# Reshaping a minibinder against a SycN-like chaperone

A tyrosine in a loop marks one edge of the binding site on the YopN chaperone SycN-like protein from Hahella. The site also takes in a helix and several β-strands, and the binder facing it is a 65-residue miniprotein. All structures and outcomes here are computed, and none has been confirmed by experiment.

Target sequence: MMQDAAVHLTITEFLQQLGFADFIWRGEPLTLAFERSGTLMIEPHEQGLLLVRLQEISEYDCADLIPKALRAVHYDQPLPLRAHTGMKGASQLAFIVALSRQQLSIAGLNEALGVLDYLHQQLNQ

Starting binder: MSKKFDFKKVYFSGDYIAFEWIKDEKGKEGYQVHFFPKDKKKKLSKKEKKIQKYFEKAAKKILKK

Co-folded model of the target and the binder:
Amino acid sequence: MMQDAAVHLTITEFLQQLGFADFIWRGEPLTLAFERSGTLMIEPHEQGLLLVRLQEISEYDCADLIPKALRAVHYDQPLPLRAHTGMKGASQLAFIVALSRQQLSIAGLNEALGVLDYLHQQLNQ
Amino acid sequence: MSKKFDFKKVYFSGDYIAFEWIKDEKGKEGYQVHFFPKDKKKKLSKKEKKIQKYFEKAAKKILKK
Repeated sequence: MMQDAAVHLTITEFLQQLGFADFIWRGEPLTLAFERSGTLMIEPHEQGLLLVRLQEISEYDCADLIPKALRAVHYDQPLPLRAHTGMKGASQLAFIVALSRQQLSIAGLNEALGVLDYLHQQLNQ
Repeated sequence: MSKKFDFKKVYFSGDYIAFEWIKDEKGKEGYQVHFFPKDKKKKLSKKEKKIQKYFEKAAKKILKK
């Protein structure tokens, strides 16, 4: 659970920007469902925050999508933020962006969302 | 500048497999697969092990060139 009060206010403001008015974030993990964009998770960790975008995939698509996801997050890619891929459970492909405490601003959070959106689009080409 | 991420210090709220590309100090490319069970004593299910193997197989193929 994240303990920084300034971070709590920043994430609360970010959530308001996303349309979650009157929600006060207290450092707990969050799952946010969006009609067109899928699922965004906010996972606190010791040194900052993880933003995770999830998309449901079928097992028949894994052979195609997993290599694409791995190439898209390779450290030689010109991403403005380091990203990772993975899986939640057995069916939700994940893209993960980690933000340090210094990057926890509205601008940093929006940049992370942009990276996650870009990565999602790469899989759907 | 955002190089201080360390999967060893992460606790996800649900079951995750996370993949990390790595390059050692000699420039050798590799990867690490991290498992984050919701219950720390939980082992990967058969379906999750299959997913892990898909990631590892694809990663090894990419590293071959």

Each variant is compared with the reference, the best design so far, which at first is the starting binder. Swaps always refer to binder residues.

## 1. F7I, F12Q, Y16S and E48F

In the binder's opening loop, F7 rests on target H84, and F12 on target E43 and L50. Y16, in the first strand, lies against target V52 and K88, while E48, in the helix, grazes target G89.

Computed binding goes down. I7 and Q12 find no steady partner, and S16 only brushes the target. The pose shifts, and binder S13 loses its hydrogen bonds to target E43. F48 settles on target G89, but that probably cannot repay the removal of three aromatic rings.

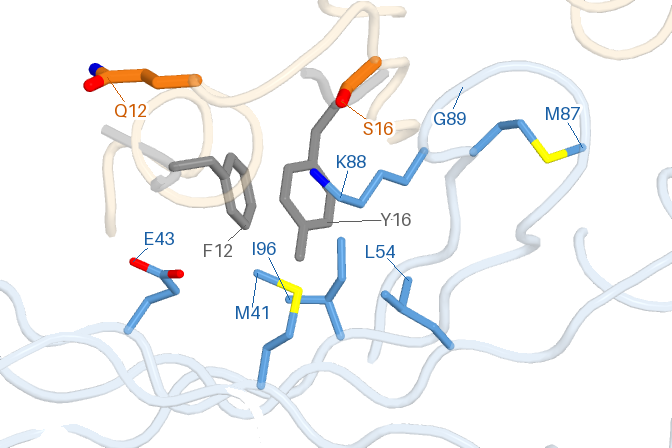
Y16S and F12Q near target E43, M87, K88 and G89, with old side chains in gray, new ones in orange and target residues in blue. Throughout, dashed lines are the polar contacts of just the one model drawn; the discussion ignores those that don't recur across predictions.

## 2. Y16F

This swap removes only the hydroxyl from the ring that lies on target V52 and K88.

The prediction is essentially unchanged. F16 keeps those neighbors and adds target M87, A94 and I96, and binder F7 also reaches I96. A plain ring seems to suit this largely nonpolar patch, but the extra contacts bring no clear gain here, and the swap is not kept.

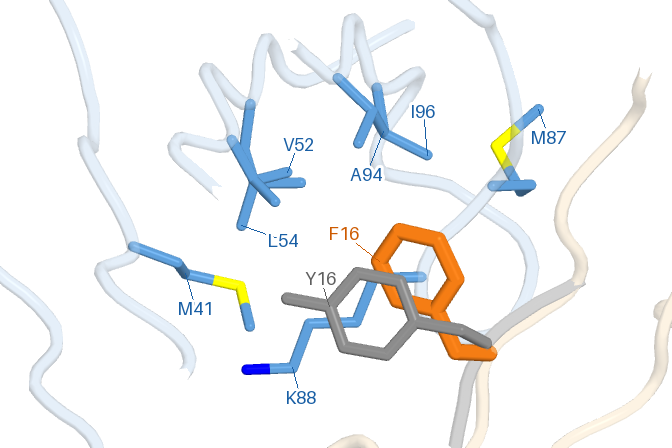
Y16F among target V52, M87, K88, A94 and I96.

## 3. Y16L, W21Y, K47R and I62L

Y16 starts on target V52 and K88. W21, in the same strand, lies against target L70, V73, H74 and Y75 and donates a hydrogen bond to the L70 backbone. In the helix, K47 touches target A90, and I62 touches target L70 and R71.

The variant comes out behind in the prediction. Y21 and L62 preserve the old contacts, and R47 adds a salt bridge to target E59. However, L16 no longer reaches target V52, binder D15 loses its backbone hydrogen bond to target G89, and binder F19 stops packing on target L70 and T85. A looser fit along the strand may outweigh the salt bridge, though no single swap can be blamed.

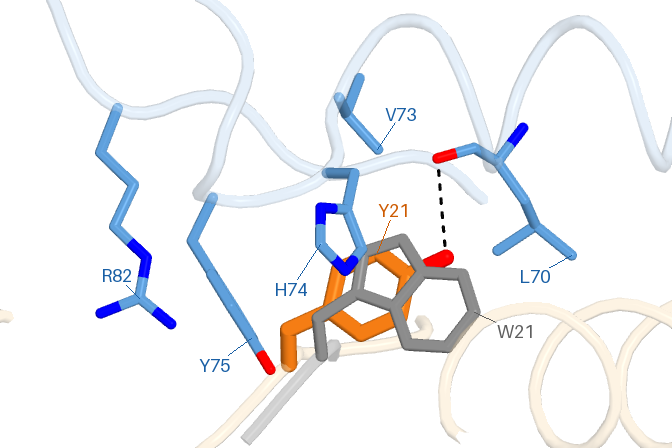
W21Y beside target L70, V73, H74, Y75 and R82.

## 4. F12L

The loop phenylalanine that rests on target E43 and L50 becomes a leucine.

Computed binding holds steady, and the reference stays. L12 touches the same residues, which suggests that a nonpolar side chain can do this job without being aromatic.

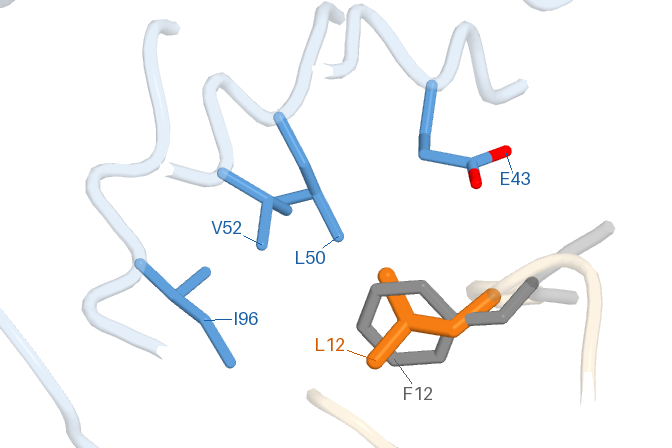
F12L next to target E43 and L50.

## 5. W21D, E48T, I51S and I62Y

W21 spans target L70, V73, H74 and Y75. Along the binder's helix, E48 skims target G89, I51 covers target M87 and A90, and I62 meets target L70 and R71.

The calculation strongly disfavors this set. It cannot place the binder with confidence, so there are no new contacts to interpret. Replacing a tryptophan and an isoleucine with small polar residues plausibly strips away too much nonpolar surface, although the bulkier Y62 could also contribute.

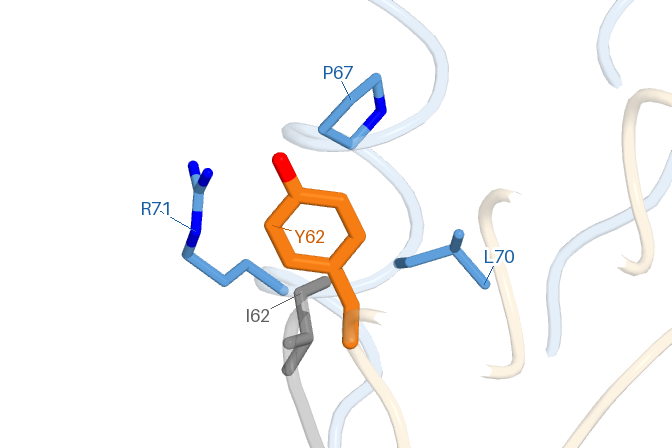
I62Y with target P67, L70 and R71.

## 6. Y11W

Y11 sits in the binder's opening loop and makes only glancing contact with target E43 and P44.

The variant comes out level in the prediction and is set aside. W11 merely brushes target P44, so the larger ring apparently finds little to bury itself against.

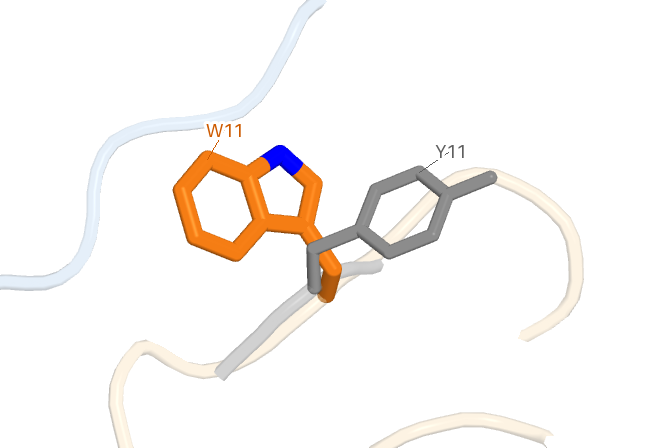
Y11W, with no target residue near enough to be drawn.

## 7. E48D

This swap shortens the helix glutamate that grazes target G89 while preserving its charge.

Computed binding hardly moves, leaving the reference in place. D48 has no steady target contact, so the original touch was probably worth little.

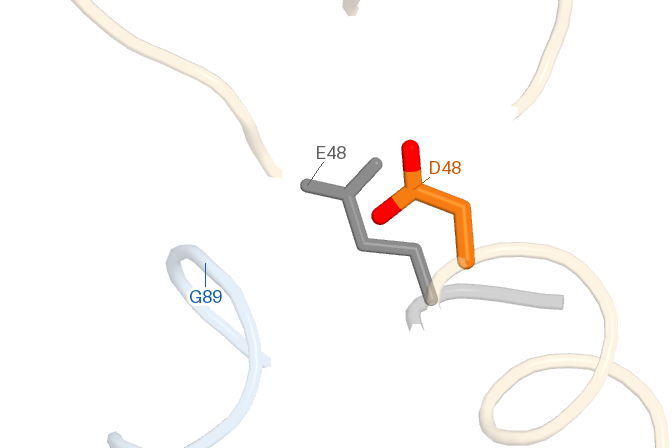
E48D near target G89.

## 8. I17Y, F19I, E20N and A59I

In the first strand, I17 and F19 form backbone hydrogen bonds with target M87 and T85, respectively, and the F19 ring packs against target L70 and T85. E20 lightly touches target R82 and H84, and A59, in the helix, just reaches target L70.

The combination is disfavored by the calculation. The backbone bonds survive, N20 hydrogen-bonds to target R82 and H84, and I59 leans on target L70. I19 keeps target L70 but loses its packing against T85. The missing ring is a possible cause, though the contacts, which mostly show gains, do not explain the result well.

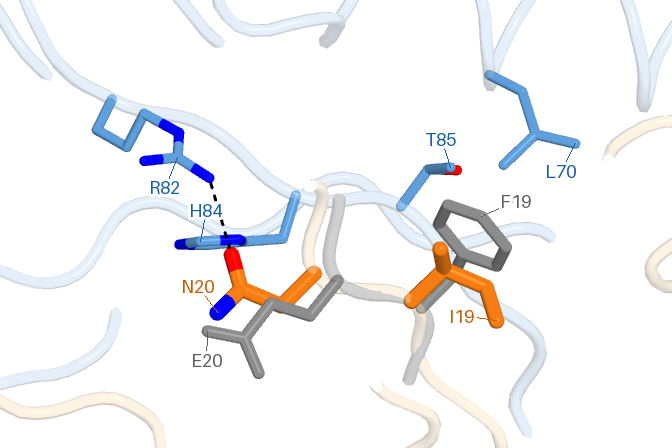
F19I and E20N with target L70, R82, H84 and T85.

## 9. K4D

Near the binder's N-terminus, K4 makes a faint contact with target Q47. Aspartate reverses its charge.

The calculation is indifferent, and the swap is not adopted. D4 has no lasting partner, as might be expected at the fringe of an interface.

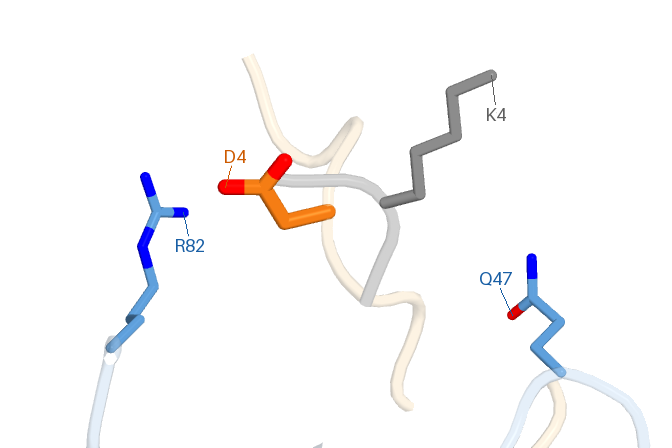
K4D with target Q47 and R82.

## 10. Y54F

Y54 lies in the binder's helix against target C62 and I66, which are themselves helical.

No clear change in computed binding follows, so the reference stands. F54 keeps these contacts and adds target A63. The ring seems to do the work, with the hydroxyl dispensable.

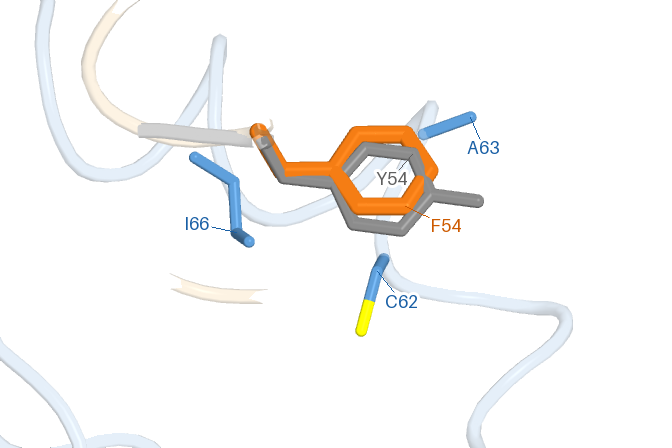
Y54F against target C62, A63 and I66.

## 11. I22V

I22, in the first strand, only skims target Y75, the loop tyrosine at the edge of the site. Valine is one carbon smaller.

The prediction is a tie, and I22 stays. V22 skims the same tyrosine, so the lost carbon probably contributed little to the interface.

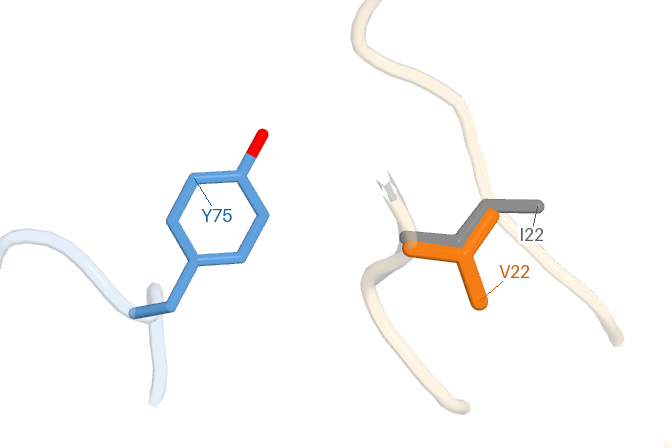
I22V near target Y75.

## 12. K4D, D6N, F12I and E29I

In the opening loop, K4 brushes target Q47, D6 has no steady partner, and F12 rests on target E43 and L50. E29, in the second strand, packs against and hydrogen-bonds to target Y75, but also sits close to the negatively charged target D76.

Computed binding goes up, and this variant becomes the reference, with all four swaps carried forward. D4 and N6 make no steady target contact, and I12 keeps the partners of F12. I29 gives up the hydrogen bond but still packs on target Y75. Elsewhere, binder W21 gains a backbone hydrogen bond to target Y75, binder F7 reaches target I96, and binder Y16 reaches target M41.

Relief of the repulsion from target D76 is an attractive explanation, since isoleucine offers the tyrosine a nonpolar surface without the charge. K4D alone made no difference, but the other swaps are not tested singly, so the credit belongs to the set.

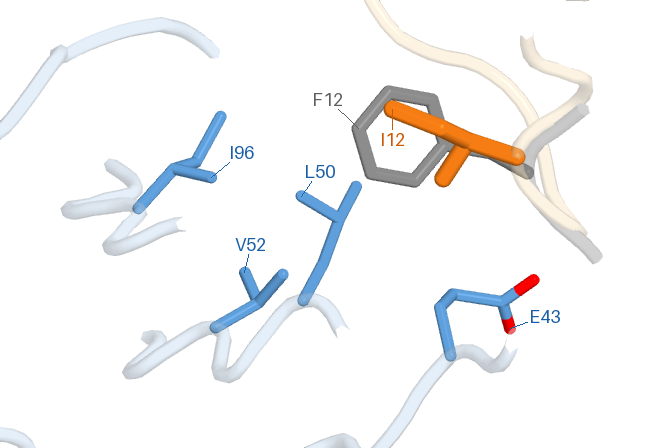
F12I beside target E43, L50, V52 and I96.

## 13. F5M, F19A, W21S and A58F

F5, in the opening loop, covers target H45, L50 and A98. F19 packs on target L70 and T85, and W21 on target L70, V73, H74 and Y75. A58, in the helix, touches target P67.

This variant falls far behind in the prediction. M5 trades target L50 for Q47. A19 retains only its backbone bond to target T85, and S21 holds on to target H74 and Y75 but loses L70 and V73. F58 spreads onto target A63 and I66, and binder Y31 now contacts target L70. These additions evidently do not compensate, perhaps because the strand has lost both rings that covered that leucine.

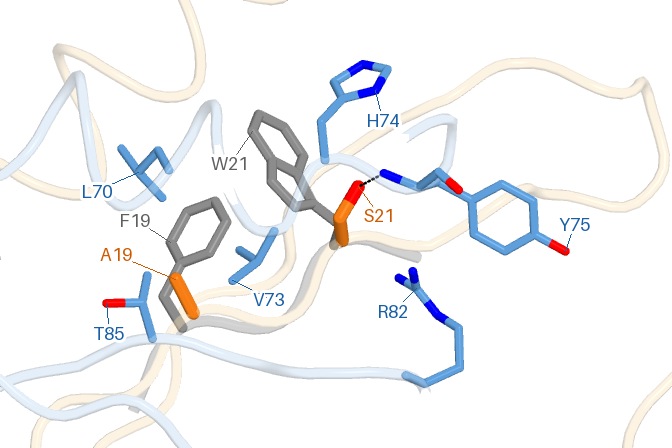
W21S and F19A with target L70, V73, H74, Y75 and T85.

## 14. F19Q, I29V, Y54F and A59Q

F19 lies against target L70 and T85, and I29 against target Y75. In the current reference, Y54 touches target C62, A63 and I66, while A59 grazes target L70.

Computed binding drops sharply. V29 and F54 keep their partners, and Q19 and Q59 both press on target L70. Q19 keeps its backbone bond to target T85 but no longer packs there, and binder W21 loses its backbone bond to target Y75.

Y54F was neutral by itself, so suspicion falls mainly on the glutamines, whose polar amides are a poor match for a leucine. Every variant that replaces F19 fares worse, although each also carries other swaps.

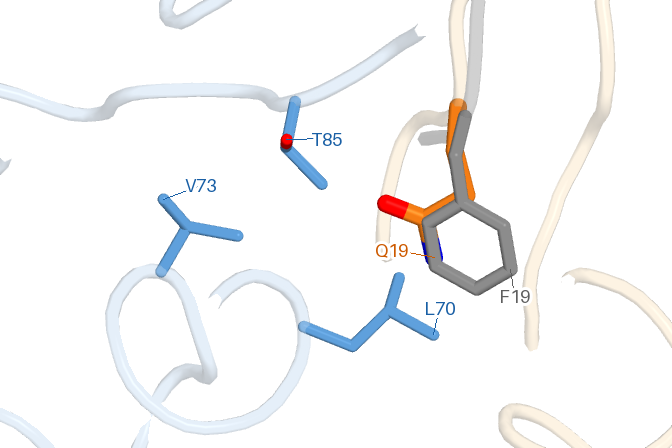
F19Q near target L70, V73 and T85.

## 15. F55Y

F55 reaches from the binder's helix to target I66, L70, G86 and M87. The swap adds a hydroxyl to its ring.

The calculation favors neither version, and F55 is retained. Y55 preserves the packing and forms hydrogen bonds with target T85 and the G86 backbone. These may only just repay the cost of taking the hydroxyl out of water.

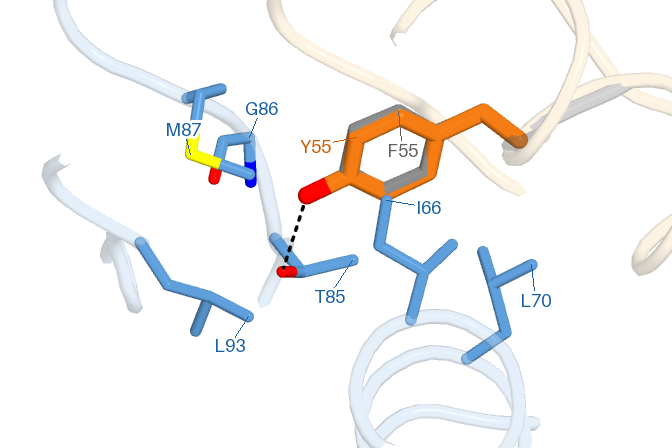
F55Y among target I66, L70, T85, G86 and M87.

## 16. Y16F

In the current reference, the ring of Y16 contacts target M41, V52 and K88. The swap again removes its hydroxyl.

The variant comes out ahead in the prediction and becomes the reference. F16 leaves target M41, keeps V52 and K88, and adds M87, A94 and I96. Without the hydroxyl, the ring may settle more easily into this nonpolar patch. Yet it made the same contacts in variant 2 with no clear benefit, so contacts alone do not explain the difference. The effect may depend on the swaps adopted in between.

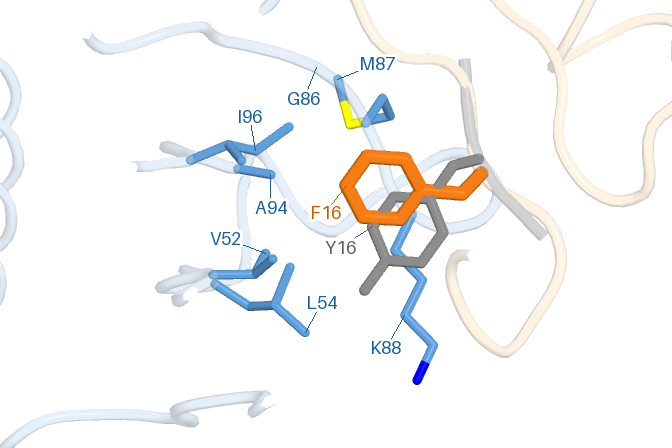
Y16F with target V52, M87, K88, A94 and I96.

## The resulting design

The best design overall carries K4D, D6N, F12I, Y16F and E29I. It is predicted to bind better than the starting binder, and its interface is modelled with confidence.

Final binder: MSKDFNFKKVYISGDFIAFEWIKDEKGKIGYQVHFFPKDKKKKLSKKEKKIQKYFEKAAKKILKK

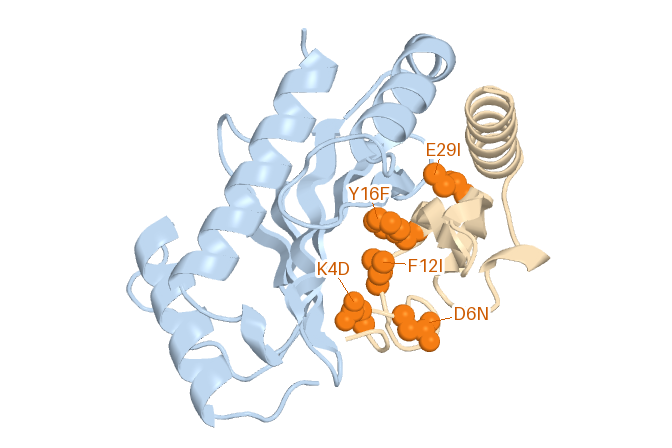
The final complex, with the target in pale blue, the binder in pale orange and the side chains that differ from the start as orange spheres.

## What this target wants from a binder

The predictions favor a strand that pairs with the target's backbone, with binder positions 15, 17 and 19 bonding to target G89, M87 and T85. Large nonpolar side chains surround this pairing. Binder F19, W21, F55 and I62 gather around target L70, and F16 lies on the patch formed by target V52, M87, A94 and I96. Phenylalanine is the best choice seen at 16, though its advantage appears only in the later background.

In the binder's opening loop, the favored design keeps F5 and V10 on target H45 and L50, F7 on target H84 and I96, and S13 hydrogen-bonded to target E43. Position 12 accepts phenylalanine, leucine or isoleucine against target L50. In the helix, I51 covers target M87, and either phenylalanine or tyrosine serves at 54 and 55. Beside target Y75 and D76, an uncharged, nonpolar residue at binder position 29 is part of the favored combination.

The calculations argue against small or polar replacements at binder positions 16, 19 and 21, although that evidence comes from combined swaps. They show little response to the single swaps tried at the peripheral positions 4, 11, 22 and 48. An added hydrogen bond or salt bridge does not by itself promise better predicted binding, particularly when nonpolar packing is lost along with it.